# Fitting a nanobody to a Lachnospiraceae phage protein

The target is a phage protein from Lachnospiraceae, or possibly one domain of it. Its binding site is mostly helical, with adjoining loops and a strand.

Target sequence: MSELEMNGSIVQLNFGMGFLRRINREVSIPVDGAPGLKEDVGLRYAVGGLLEGDVNTLVNVLYTANTNCEQRVTKDFIDKFIEDETTDIDKVFEDVLGFLKNSNATKKGTISAIENVEKANKLREAKLKAQMEAMA

Starting nanobody (VHH): QVQLVESGGGLVRTGGSLRLSCAASGSDPYIFSAKWYRQAPGLQREWIATIYSSGNTNYASSVEGRFTGSRENEETVYLYLNNLEPEDTAVYYCEVFLLSSLTYYWGQGTQVTVSS

Numbering runs sequentially along each chain, not by an antibody scheme. The target offers nonpolar surface around Val27, Ile29 and Tyr45, an acidic patch at Glu52 and Asp54, and a helical stretch bearing Val117, Ala120, Asn121 and Arg124. Every structure and verdict here comes from computed predictions of the interface, with no affinity measured. Each trial mutates the baseline, the best design so far.

## 1. F32Y/S100L/L102R

Does F32Y/S100L/L102R make this nanobody a better binder? No, it is predicted to be a worse one.

In the baseline, CDR1's Phe32 lies against target Tyr45, Gly48, Gly49 and Glu52. In CDR3, Leu102 meets target Arg44 and Asn116, while Ser100 hardly reaches the surface. The variant cannot be placed reliably, and no single mutation can be blamed.

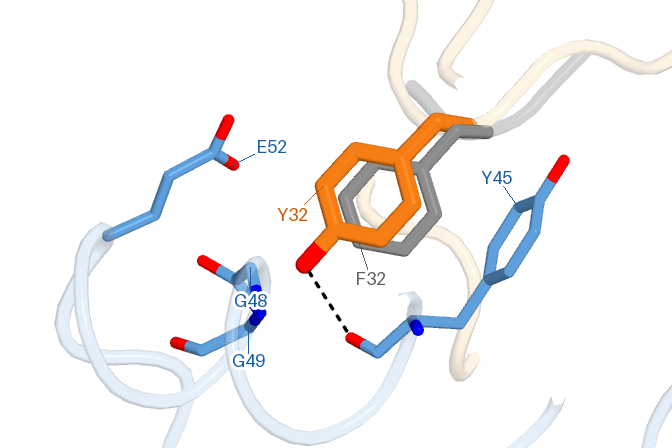
F32Y, with the old side chain gray, the new one orange, and target Tyr45, Gly48, Gly49 and Glu52 blue. Each close-up shows one of several predicted models, with close polar atoms joined by dashes; the description keeps to bonds found in a majority of the models.

## 2. Y104E

Is Y104E worth synthesizing if we want tighter binding? No, it is expected to bind worse.

CDR3's Tyr104 covers target Ala120, Asn121 and Arg124 and hydrogen-bonds to that asparagine. Glutamate could in principle pair with the arginine, but no trustworthy complex emerges. Charge seems a poor substitute for the ring.

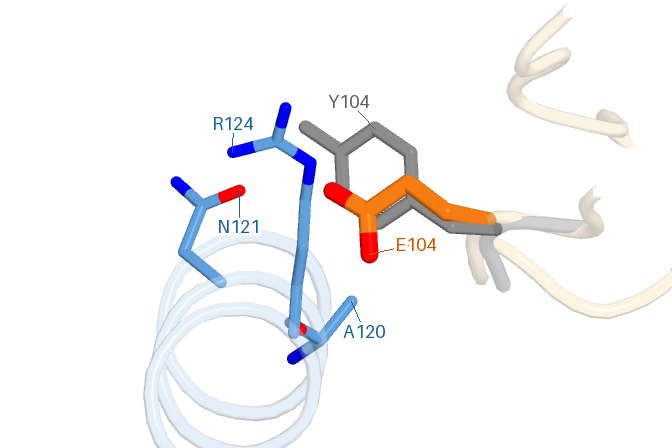
Y104E laid onto the baseline pose, beside target Ala120, Asn121 and Arg124.

## 3. S33D

Could S33D give the binder a tighter hold? No, the predicted hold is looser.

Ser33 in CDR1 hydrogen-bonds to target Glu52. Aspartate removes the donor and would set one acid beside another, a plausible cause, although the variant's position is uncertain.

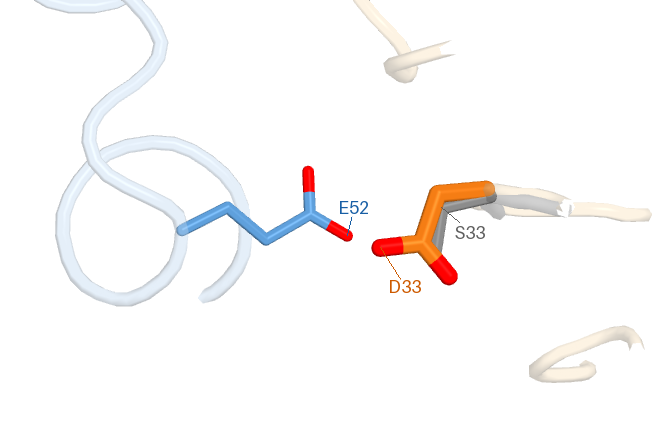
S33D laid onto the baseline pose, beside target Glu52.

## 4. F97R

How does F97R compare with the baseline in predicted affinity? It outperforms it and becomes the new baseline.

CDR3's Phe97 rests on target Val117 and Ala120. Arginine instead forms a salt bridge with target Glu52 and a hydrogen bond to Asn121. Its long, charged side chain links the acidic patch to the helix, apparently a better use of this position.

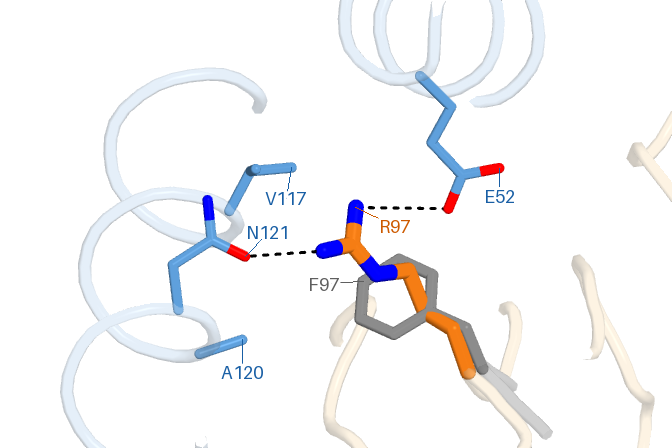
F97R among target Glu52, Val117, Ala120 and Asn121.

## 5. S53P/T103S

Is S53P/T103S predicted to strengthen or weaken binding? It is predicted to strengthen it, and both mutations carry forward.

In CDR2, proline gives up serine's hydrogen bond to target Asp54 and packs against that residue instead, keeping the packing and backbone bond with target Tyr45. CDR3 position 103 only grazes target Ala120 either way. Proline may steady its loop, though this trial cannot separate the mutations.

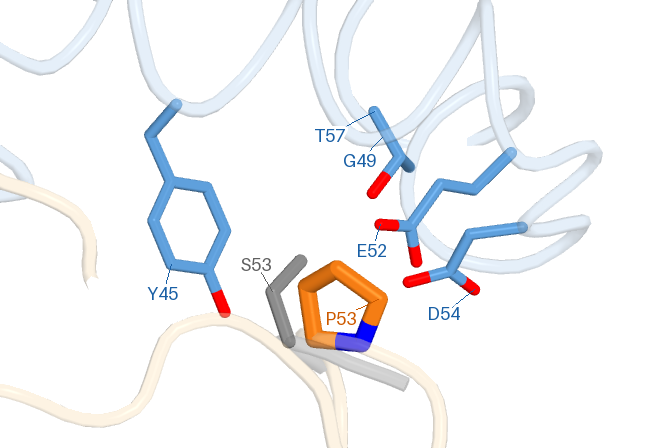
S53P near target Tyr45, Glu52 and Asp54.

## 6. Y104R

Does Y104R make a better binder? No, the prediction is for a far worse one.

The binder loses tyrosine's contacts with target Ala120 and Asn121, including the hydrogen bond. The new arginine lies against target Arg124, probably adding repulsion to the lost fit.

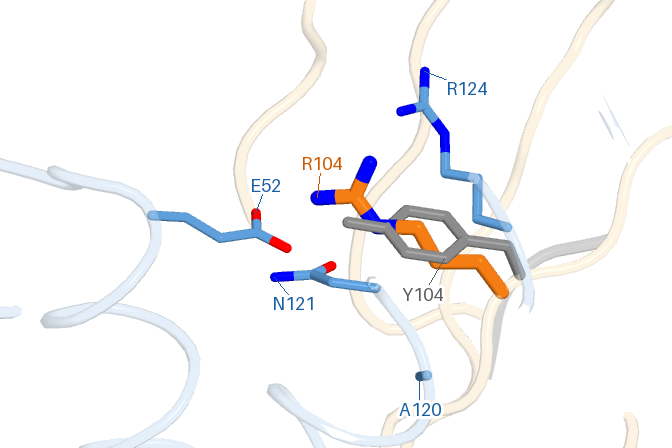
Y104R near target Ala120, Asn121 and Arg124.

## 7. L99F

Is L99F worth making for tighter binding? No, it is predicted to bind much worse.

CDR3's Leu99 nestles among target Ile29, Val41, Arg44 and Tyr45. Phenylalanine reaches target Val27 but stops packing against Arg44, though the backbone bond survives. Binder Tyr30 also loses target Val27 and Ile29, suggesting that the larger ring crowds it out.

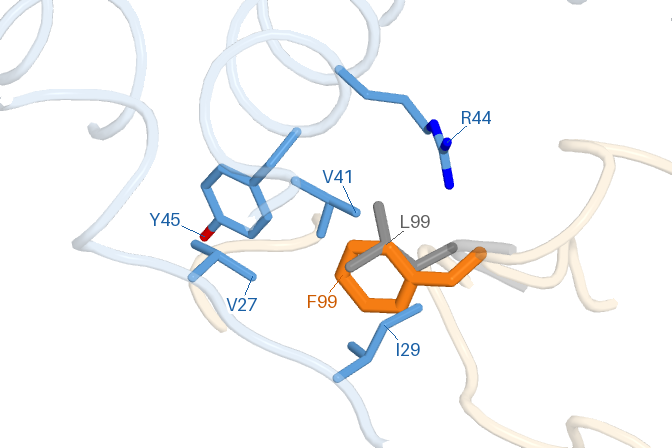
L99F among target Val27, Ile29, Val41, Arg44 and Tyr45.

## 8. L102K

Could L102K tighten the hold? No, the modelled hold is far looser.

Binder Leu102 touches target Arg44 and Val117. Lysine would bring positive charge near an arginine and a nonpolar side chain, which may explain the loss, but there is no dependable structure to confirm it.

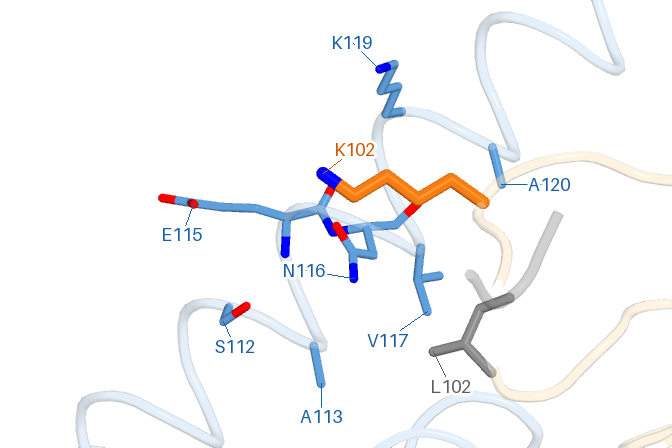
L102K laid onto the baseline pose, near target Ala113, Asn116 and Val117.

## 9. P53S

How does P53S compare with the baseline in computed affinity? It falls short.

Serine regains its hydrogen bond to target Asp54 but loses proline's packing there, and binder Tyr30 and Leu99 lose target Val27 and Val41, respectively. This reversal isolates the proline, whose shape or rigidity seems worth more than the bond.

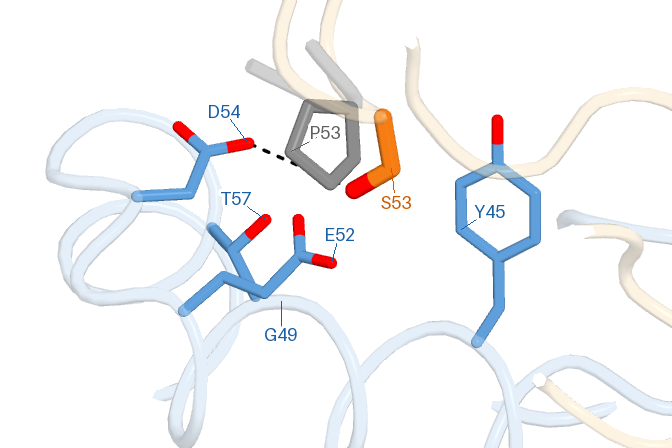
P53S near target Tyr45, Glu52 and Asp54.

## 10. S27D/Y30I

Should we expect S27D/Y30I to strengthen or weaken binding? It is predicted to weaken it.

In CDR1, Ser27 only brushes target Asp32, and aspartate puts a like charge there. Binder Tyr30 spans target Val27 and Ile29, whereas isoleucine reaches only the latter. Repulsion, reduced packing or both could be responsible.

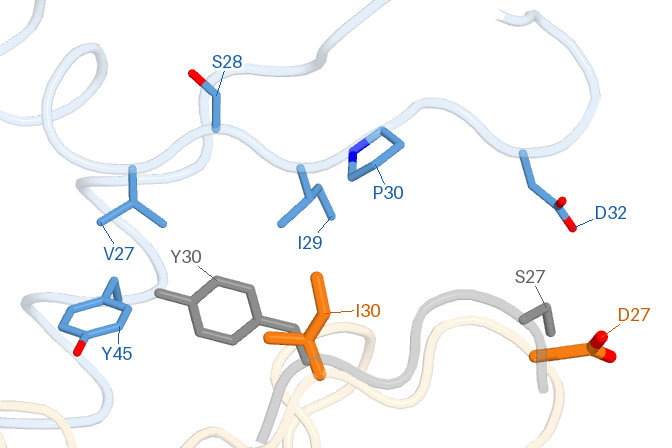
S27D/Y30I near target Val27, Ile29 and Asp32.

## 11. S54E

Does S54E improve the binder? No, predicted binding is worse.

CDR2's Ser54 hydrogen-bonds to target Asp54 and Asn56. Glutamate keeps the backbone bond to the aspartate and gains a bond to target Tyr45, but loses serine's side-chain bonds. A small hydroxyl probably suits this acidic spot better than another acid.

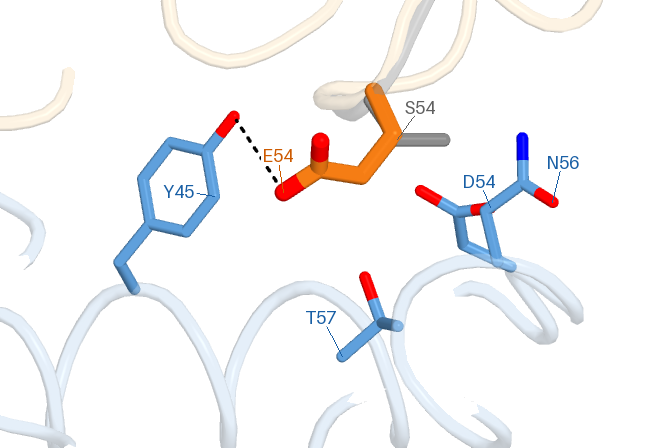
S54E beside target Tyr45, Asp54 and Asn56.

## 12. N56L

Is N56L worth synthesizing for a gain in affinity? Probably not; predicted binding looks unchanged, and the baseline stays.

The binder's Asn56, in CDR2, hydrogen-bonds to target Asp54 and Asn56. Leucine keeps only the packing against the target asparagine, so those bonds seem to bring little net benefit.

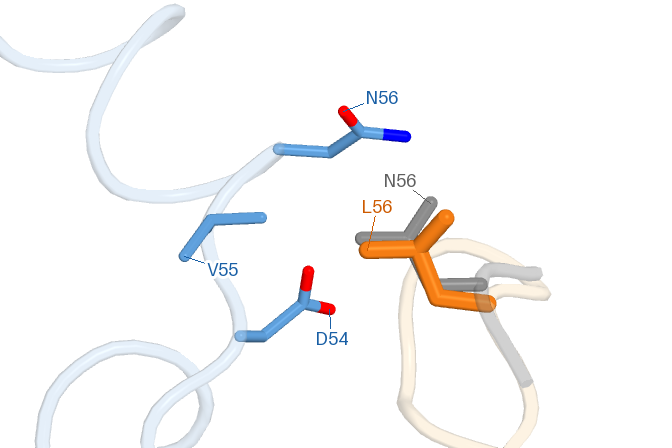
N56L beside target Asp54, Val55 and Asn56.

## 13. F32N/S101H

Could F32N/S101H give a firmer grip? No, the predicted grip is much weaker.

Binder Asn32 hydrogen-bonds to the backbone of target Tyr45 but loses phenylalanine's packing against Tyr45, Gly48 and Glu52. Binder Pro53 also loses its backbone bond. CDR3 position 101 skims target Asn116 before and after, so F32N is the likelier cause, though it is not isolated.

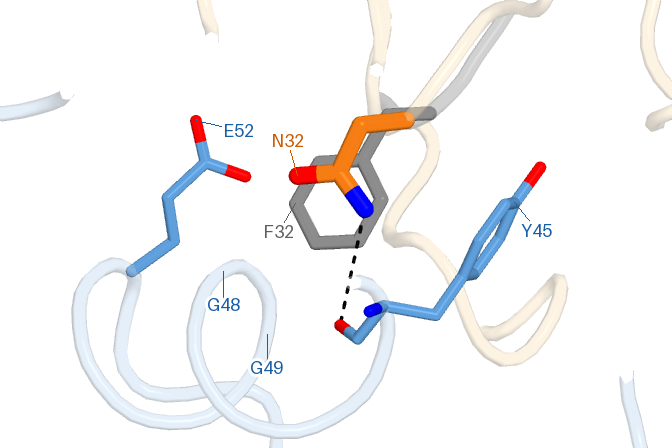
F32N against target Tyr45, Gly48, Gly49 and Glu52.

## 14. S33T

How does S33T measure up in predicted affinity? It falls below the baseline.

Threonine retains a hydroxyl, yet it merely touches target Glu52 where serine makes a hydrogen bond. Binder Phe32 loses that glutamate too. The extra methyl may spoil the local geometry.

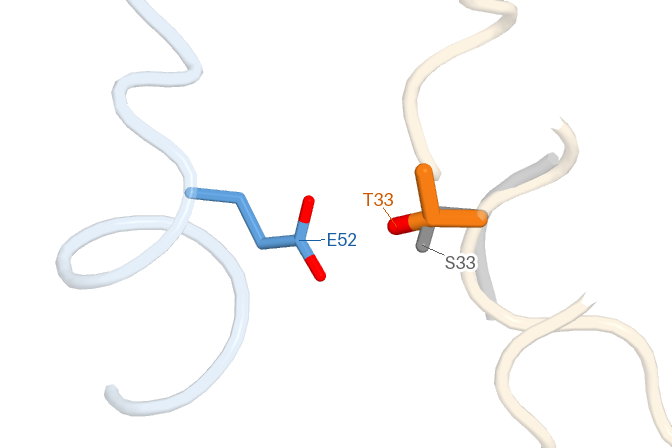
S33T beside target Glu52.

## 15. Y52K

Is Y52K predicted to strengthen or weaken binding? It is predicted to strengthen it, and joins the baseline.

CDR2's Tyr52 leans on target Glu52 and Asp54. Lysine keeps the aspartate contact and hydrogen-bonds to the backbone of target Gly53. Its positive charge plausibly suits this acidic patch, although no salt bridge appears.

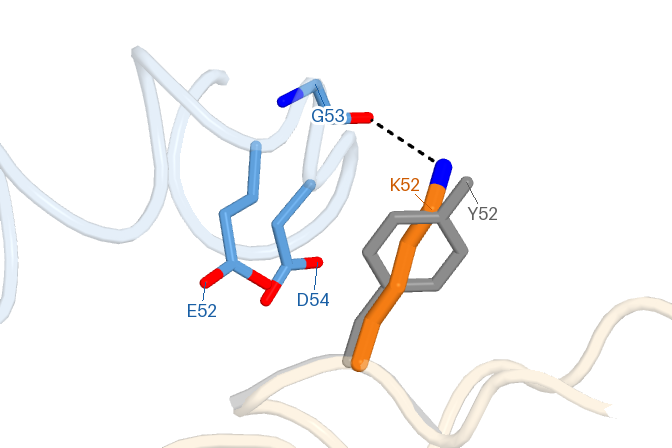
Y52K beside target Glu52, Gly53 and Asp54.

## 16. L102I/Y104S

Does L102I/Y104S yield a better binder? No, it is predicted to be far worse.

Isoleucine reshapes the side chain that meets target Arg44 and Val117, while serine removes the ring lying along target Ala120, Asn121 and Arg124. The loss echoes the other replacements of binder Tyr104, but the binding arrangement is unresolved and either mutation may contribute.

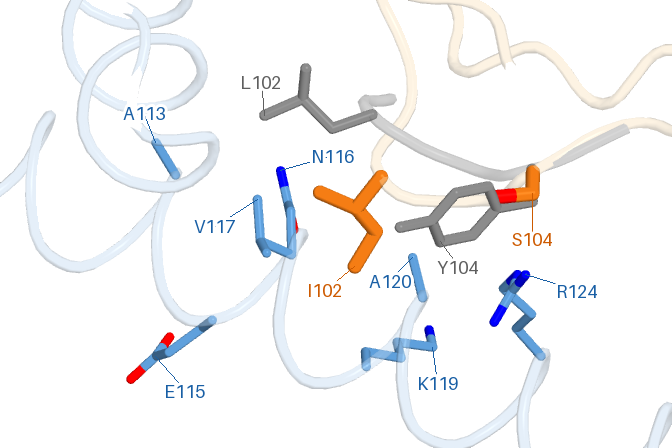
L102I/Y104S laid onto the baseline pose, near target Val117, Ala120 and Arg124.

## 17. S27I/D28G/F32L

Is S27I/D28G/F32L worth making for tighter binding? Yes, likely so: predicted binding improves, and all three CDR1 mutations are kept.

Binder Ile27 packs against target Asp32, which serine scarcely reaches. D28G removes an acid with no steady partner, and binder Leu32 keeps target Tyr45 and Gly48 while releasing Glu52. Binder Tyr30 gains target Tyr45, and binder Leu102 gains target Ala113 and Asn116. Better packing is a reasonable inference, with credit going to the set.

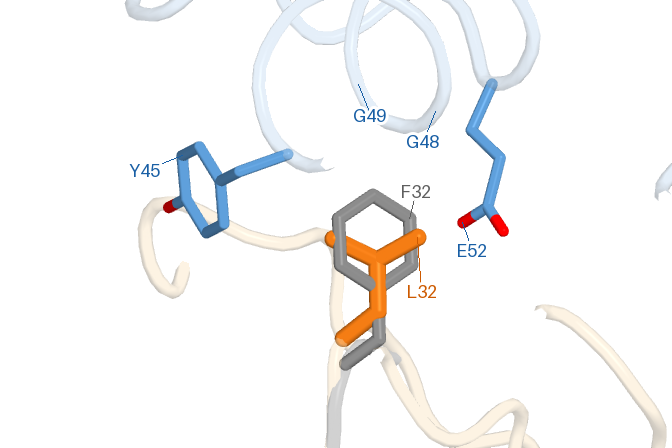
F32L near target Tyr45, Gly48, Gly49 and Glu52.

## 18. P53S/R97F

Could P53S/R97F tighten the binder's hold? No, the computed hold is far looser.

Binder Ser53 adds hydrogen bonds to target Glu52 and Asp54. Phenylalanine rests on target Val117 and Ala120 but forfeits arginine's salt bridge to Glu52 and bond to Asn121. Earlier trials favor proline and arginine individually, so both reversals probably contribute.

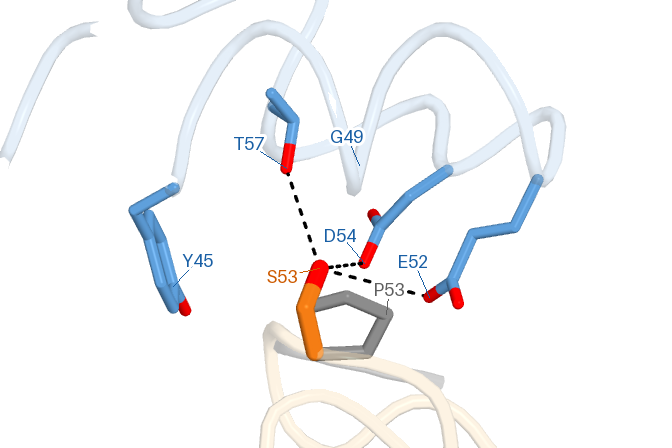
P53S near target Tyr45, Glu52 and Asp54.

## What does this target want?

The best design comes from trial 17. It carries S27I/D28G/F32L/Y52K/S53P/F97R/T103S and is predicted to bind far better than the start, with a confidently modelled interface.

Final nanobody: QVQLVESGGGLVRTGGSLRLSCAASGIGPYILSAKWYRQAPGLQREWIATIKPSGNTNYASSVEGRFTGSRENEETVYLYLNNLEPEDTAVYYCEVRLLSSLSYYWGQGTQVTVSS

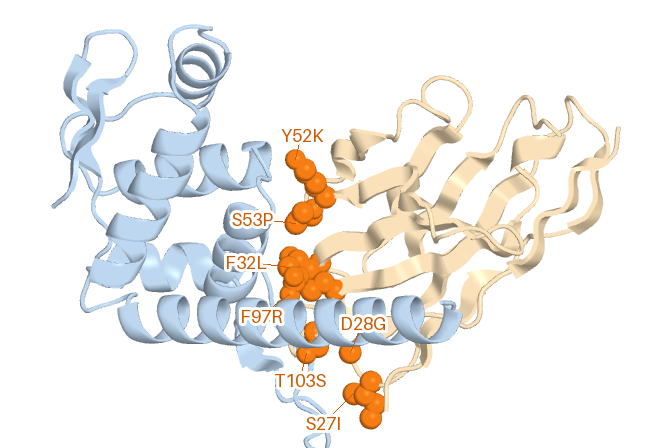
The final complex, with the target pale blue, the binder pale orange and side chains that differ from the start as orange spheres.

At the target's acidic patch, the predictions favor positive charge and small hydrogen-bond donors: binder Arg97, Lys52, Ser33 and Ser54, with a rigid Pro53 alongside. Around target Tyr45, they favor hydrophobic side chains of suitable size, supplied by binder Tyr30, Leu32 and Leu99. Binder Ile27, Gly28 and Leu32 are supported only as a group.

Along the helix from target Ala113 to Arg124, the predictions favor keeping binder Leu102 for packing and Tyr104 for both its ring and its hydrogen bond. The binder's Tyr37 and Glu95 also engage target Arg124, though no trial tests them.

The predictions argue against acids at binder positions 33 and 54, threonine at 33, a bulky ring at 99, positive charge at 102 and either charge at 104. Less directly, they also disfavor a small polar residue at 32 in place of nonpolar packing.